Q: What is the target, and where does the design begin?

A: The target is a bacterial cytidine deaminase: MNTTLSFIKLASEIRVKAYAPYSRHRVGACLVTQDDHIFLGVNVENCSFPLGVCAERVAIYKAVSEGYLKFKKLVLVTGNEEISAPCGGCRQVIREFAPDLEIIVANPKNLYKTFFLKDLLPHAFSPESYLKGQDPSS

The starting design is a helical minibinder of 79 residues: QSRSRDDILDRILILAILLAHSNHSEADKREIRSLIRDNRISEEEVRRAFREFASDDDDPAPARIGRRAFEYVKREFFV

This is the structural model for those sequences.
Amino acid sequence: MNTTLSFIKLASEIRVKAYAPYSRHRVGACLVTQDDHIFLGVNVENCSFPLGVCAERVAIYKAVSEGYLKFKKLVLVTGNEEISAPCGGCRQVIREFAPDLEIIVANPKNLYKTFFLKDLLPHAFSPESYLKGQDPSS
Amino acid sequence: QSRSRDDILDRILILAILLAHSNHSEADKREIRSLIRDNRISEEEVRRAFREFASDDDDPAPARIGRRAFEYVKREFFV
Repeated sequence: MNTTLSFIKLASEIRVKAYAPYSRHRVGACLVTQDDHIFLGVNVENCSFPLGVCAERVAIYKAVSEGYLKFKKLVLVTGNEEISAPCGGCRQVIREFAPDLEIIVANPKNLYKTFFLKDLLPHAFSPESYLKGQDPSS
Repeated sequence: QSRSRDDILDRILILAILLAHSNHSEADKREIRSLIRDNRISEEEVRRAFREFASDDDDPAPARIGRRAFEYVKREFFV
């Protein structure tokens, strides 16, 4: 089993644990840190939809809470046969930690597409831009 | 519904990785225990399955993940 298919299988297994009673759209996430740890996440809906949290954010917040800040790969499995990139809000969350992240999105048949965050969010807010504007010596 | 031996080992492998990487589930532990018992799965078969998971890749992440999961399975199910 190759690496990509292995991570797709992990994300697919965790996906069944998603809390999605309103949309029935379940997503599983497998986040790989730069030092080869993994963190798994599922989406958690709320009846007030803006309060819901996507699977990739759950995985990222778990990793950050454990002290892992550098990520190299994110693998998502959704229930949709048509493969699409992560939403814009999740792209900005990912950008905070991993501007060059490789993102793999798979469907239920293990077909997948690879995206790179830099191609999805070329003009993102960045910590460097924010902090650079506050430096009085520049 | 009959499963091949490779399918059984794949299921054990995936559940073990989930358990080893912070997914606490008594149901998953029971499933692994039942699969091992009902199919007479040996420690060596499990070791081989995790080695194959790690060896098909030039990326070091699978090797670390597989080794951690195998040590968990050995400790929890084969002592």

It has no reliably placed position on the target. All structures and outcomes here come from computation, not from measurements of binding.

Q: What does L18F+H21Y do, in the binder's first helix?

A: Neither Leu18 nor His21 has a dependable contact to begin with. Predicted binding is greatly improved, and this variant becomes the reference. Phe18 lies against the target's Glu13, Ile14, Lys17 and Leu40, and Tyr21 against its His37 and Ile38. The larger rings probably anchor the helix on a partly hydrophobic patch, though their separate contributions are unknown.

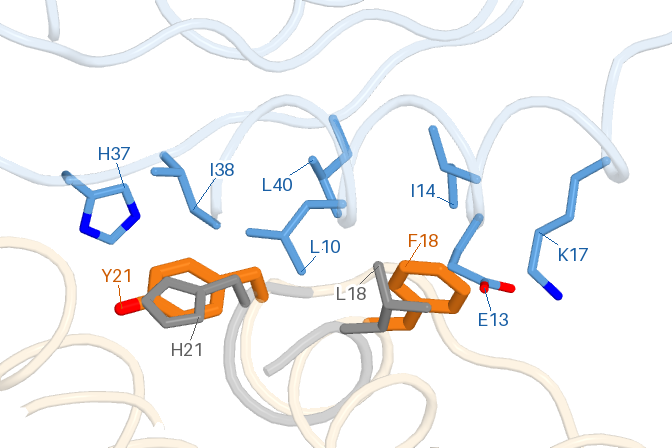
L18F+H21Y near target Glu13, Ile14, Lys17, His37, Ile38 and Leu40, with old side chains gray, new ones orange and target residues blue. Here and below, any dashes link polar atoms that lie close in one sampled model; the text counts only contacts that most of the models share.

Q: And A61N+I65V, in the fourth helix?

A: Ala61 rests on the target's Asp36, and Ile65 on its Phe7 and Ile38. The variant ranks far worse, with no dependable placement. Asparagine may crowd a tight spot, or valine may fall short of its hydrophobic partners.

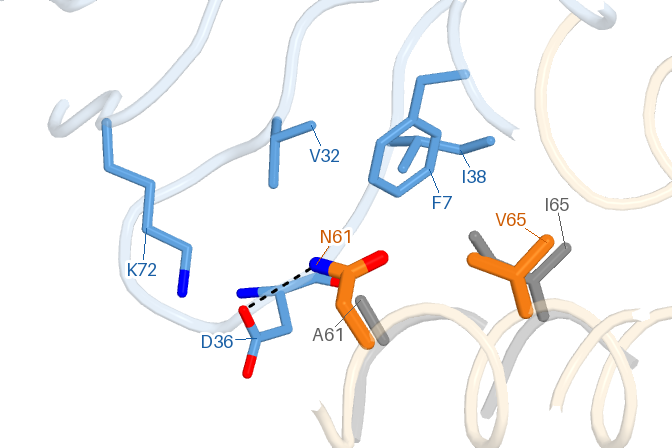
A61N+I65V beside target Phe7, Asp36 and Ile38.

Q: How does D59T+P62S fare?

A: Loop residue Asp59 and fourth-helix Pro62 both touch the target's Thr3, with Asp59 also near the like charge of its Asp36. The modelled interaction gets much weaker, and the docking becomes uncertain. Any relief from repulsion may be outweighed by lost packing or a looser backbone.

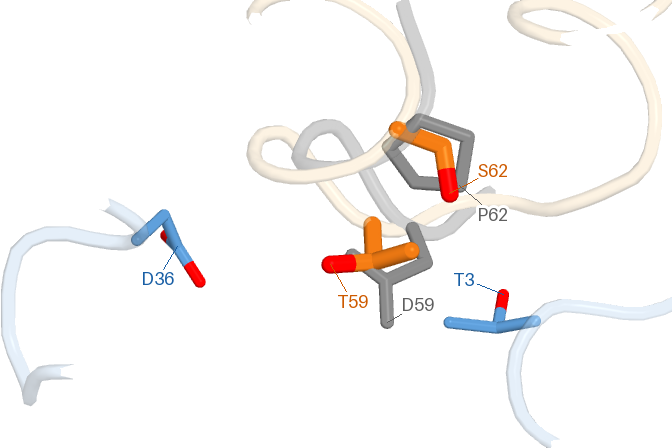
D59T+P62S with target Thr3 and Asp36.

Q: What about I14A+A61N?

A: The binder's Ile14, in the first helix, packs against target Lys9 and Glu13, while Ala61 meets target Asp36. Predicted binding is sharply reduced, and no clear arrangement emerges. Both variants carrying Asn61 fare badly, which casts suspicion on it, but alanine at 14 could also cost packing.

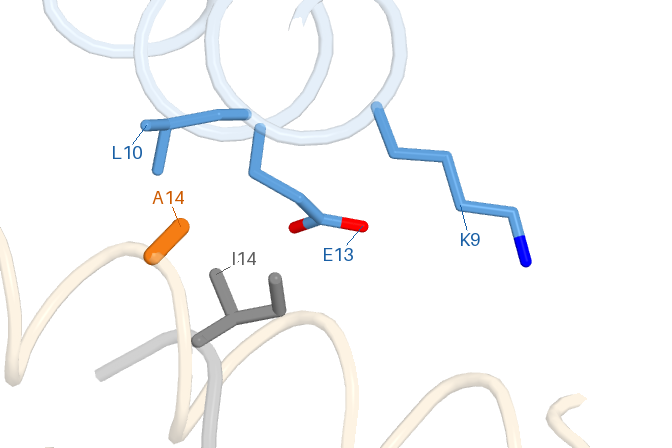
I14A near target Lys9, Leu10 and Glu13.

Q: What happens with Q1N+N23V?

A: Gln1, at the binder's tip, makes no lasting contact, and loop residue Asn23 hydrogen-bonds to target Lys62. This variant ranks better and takes over as the reference. Asn1 stays free, while Val23 settles against the target's Ile14, Lys17 and Leu40. Extending the hydrophobic patch around Phe18 is the likely benefit, although the edits are not separated.

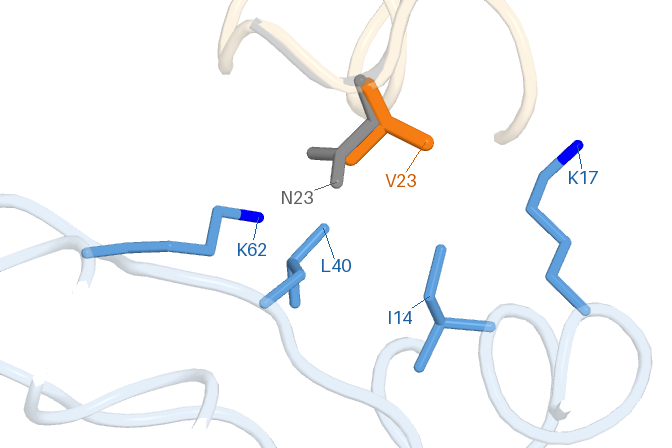
N23V among target Ile14, Lys17, Leu40 and Lys62.

Q: What does A61Y do alone?

A: Ala61 now touches the target's Phe7 as well as its Asp36. The variant is predicted to bind far more weakly. Tyr61 holds no steady contact, and the hydrogen bond to target Thr3 passes from the binder's Asp57 to its Asp59. The ring is probably too bulky for the space alanine occupies.

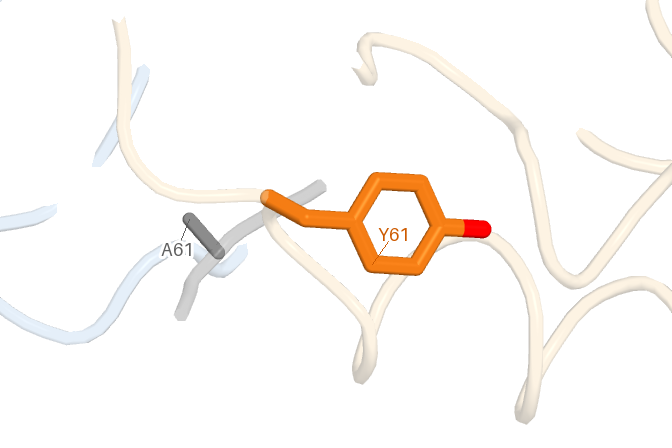
A61Y, with the old binder overlaid on the new pose.

Q: And R30Q+D57S?

A: Arg30, in the second helix, has no regular partner on the target, while loop residue Asp57 hydrogen-bonds to target Thr3. The variant ranks much worse. Yet Ser57 keeps that bond, Gln30 stays uninvolved, and the binder's Asp56 and Pro60 gain contacts with target Asn2 and Asp36, respectively. These contacts do not explain the drop.

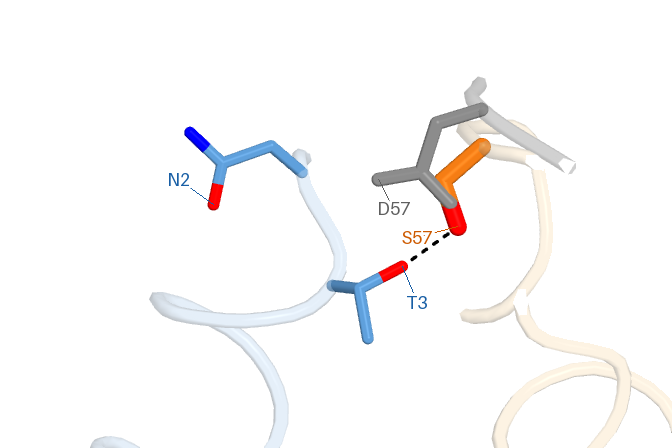
D57S beside target Asn2 and Thr3.

Q: How does F53I+D57Q compare?

A: Phe53, in the third helix, covers the target's Ser6 and Leu10, and Asp57 bonds to its Thr3. Predicted binding is reduced. Ile53 and the binder's Ile17 now touch target Leu5, Gln57 finds no stable partner, and the binder's Asp59 and Pro62 leave Thr3. A loosened hold on the start of the target's helix is a plausible cause.

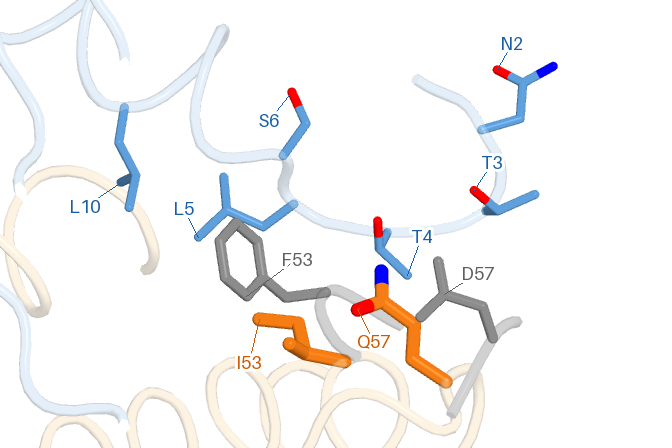
F53I+D57Q near target Thr3, Leu5, Ser6 and Leu10.

Q: What comes of D59Q+P62Y?

A: Asp59 and Pro62 both sit against target Thr3. The modelled interaction gets far weaker, leaving the binder's position unresolved. As with D59T+P62S, the cost could lie in losing the aspartate, the rigid proline or both.

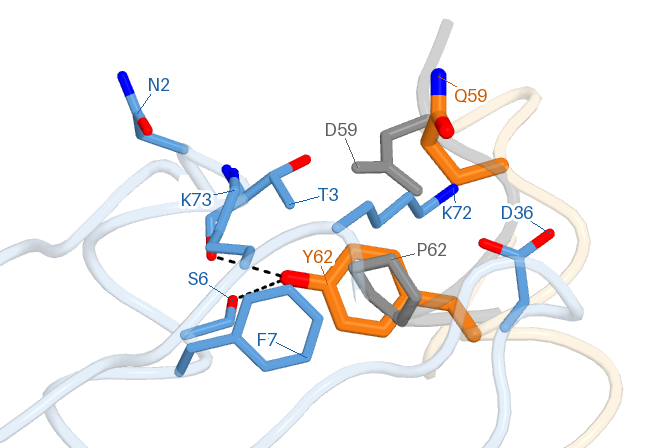
D59Q+P62Y near target Thr3, Phe7, Asp36 and Lys72.

Q: What about D28E+A61P?

A: Asp28, in the second helix, forms a salt bridge with target Lys17, and Ala61 touches target Phe7 and Asp36. The variant ranks far worse, and the binder shifts. Glu28 keeps the bridge but approaches the target's negative Glu13, while Pro61 loses contact. The binder's Asp10 gives up a bridge to target Lys9, and its Asp59 gains one to target Lys73. Repulsion or a backbone distorted by proline could be responsible.

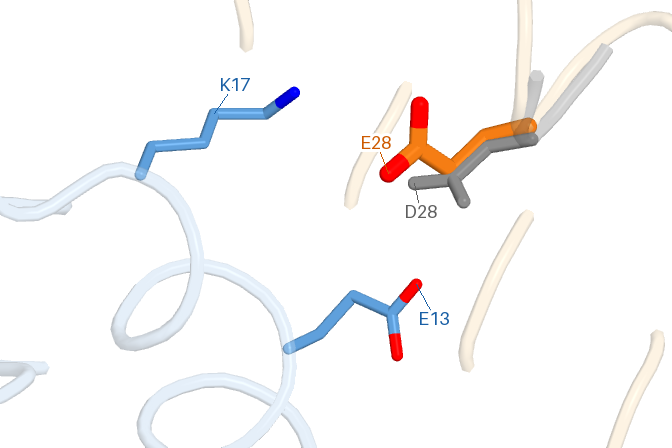
D28E with target Glu13 and Lys17, the old binder overlaid on the new pose.

Q: And the loop edits R40N+D56E?

A: Arg40 has no consistent target contact, and Asp56 only grazes target Met1. Predicted binding is essentially unchanged, so the reference stays. Asn40 remains free, while Glu56 packs against Met1 and hydrogen-bonds to its backbone. A contact with a possibly mobile chain end may be worth little.

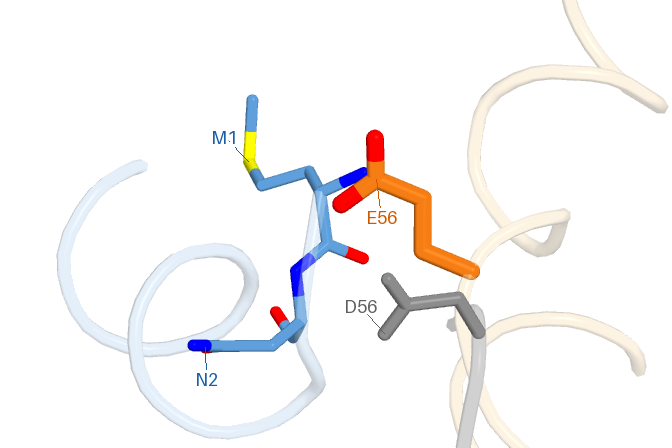
D56E next to target Met1 and Asn2.

Q: What does S25K+S55R do?

A: Both sit in loops: Ser25 brushes target Lys17, and Ser55 hydrogen-bonds to the side chain and backbone of target Thr3. The variant is predicted to bind much more weakly and has no settled position. Arginine may be unable to reproduce serine's close bonds, and Lys25 may repel Lys17.

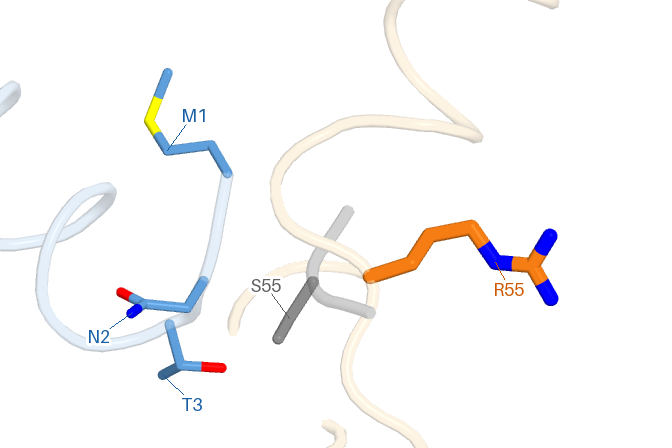
S55R near target Met1, Asn2 and Thr3.

Q: How about F53L+D59N?

A: Phe53 lies on target Ser6 and Leu10, and Asp59 on target Thr3, near its Asp36. Predicted binding is greatly reduced, with no trustworthy docking. Leucine may cover less surface than the ring. Removing the charge at 59 again accompanies a loss, though always alongside another edit.

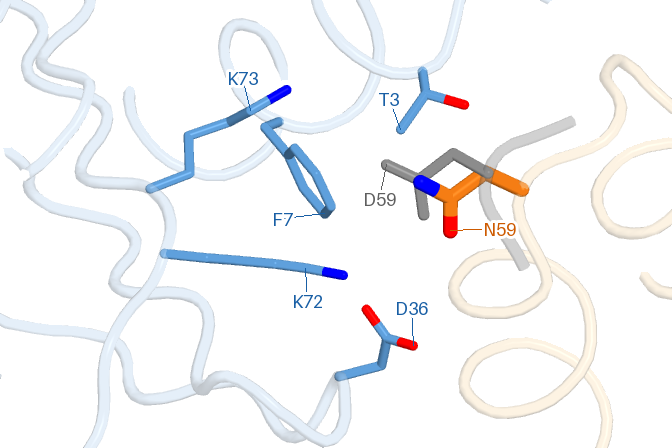
D59N near target Thr3, Asp36, Lys72 and Lys73.

Q: What happens with R64K?

A: Arg64, in the fourth helix, makes only glancing contact with target Asp35 and Asp36. The modelled interaction gets stronger, and the edit joins the reference. Lys64 packs against Asp36 and forms a salt bridge with it. The charge is the same, so the shorter side chain probably places it better.

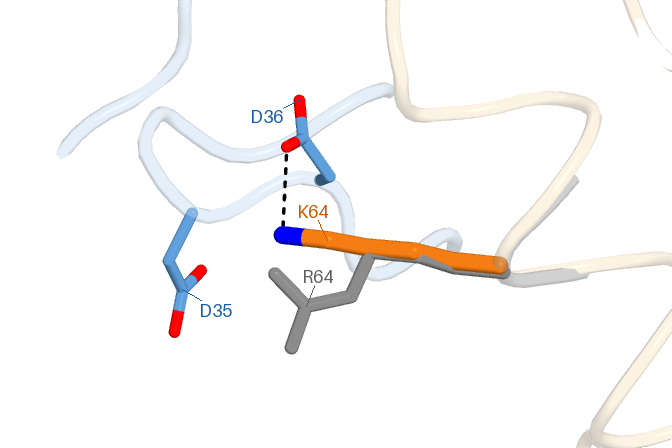
R64K beside target Asp35 and Asp36.

Q: And D28L?

A: This replaces the aspartate that pairs with target Lys17. The variant ranks far worse. Leu28 makes no lasting contact, and since the edit stands alone, the lost salt bridge is the likely cause.

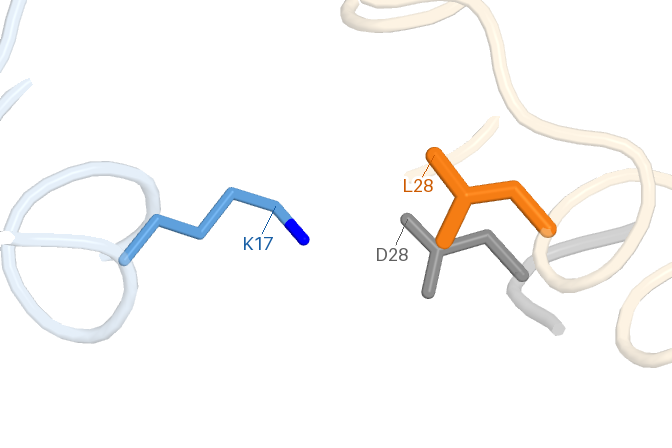
D28L near target Lys17.

Q: What does I14V+A16G do in the first helix?

A: The binder's Ile14 touches target Lys9 and Glu13, while Ala16 has no steady target contact. The variant is predicted to bind more tightly and becomes the reference. Val14 keeps only the Glu13 contact, and Gly16 stays out of the interface. The contacts offer no clear explanation, and neither edit can take sole credit.

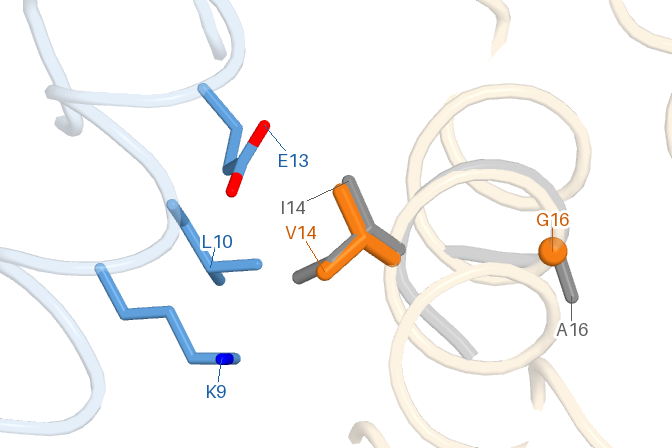
I14V+A16G with target Lys9, Leu10 and Glu13.

Q: Which design is best overall?

A: The one carrying Q1N+I14V+A16G+L18F+H21Y+N23V+R64K, which ranks far better than the start and has a confidently predicted interface: NSRSRDDILDRILVLGIFLAYSVHSEADKREIRSLIRDNRISEEEVRRAFREFASDDDDPAPAKIGRRAFEYVKREFFV

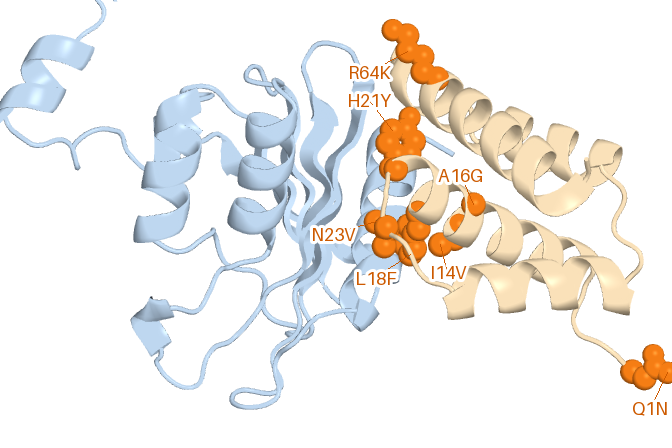
The final complex, with the target pale blue, the binder pale orange and side chains that differ from the start as orange spheres.

Q: What does this target want from a binder?

A: The predictions favor aromatic and hydrophobic cover: Phe18 and Val23 over the target's Ile14, Lys17 and Leu40, and Tyr21 over its His37 and Ile38. Phe53 and Ile17 cover target Leu10, and Ile65 covers target Phe7 and Ile38.

They also favor well-placed charges, most clearly Asp28 opposite target Lys17 and Lys64 opposite target Asp36. In the final model, the binder's Asp10, Arg11 and Asp59 also pair with target Lys9, Glu13 and Lys72, respectively. Around target Thr3, the preferred arrangement has short hydrogen-bonding side chains, Ser55 and Asp57, supported by Asp59 and Pro62.

The clearest things to avoid are bulk in place of Ala61 and an uncharged, hydrophobic residue at 28. Replacing Phe53 or the residues that grip Thr3 also looks unfavorable, though that evidence comes only from paired edits.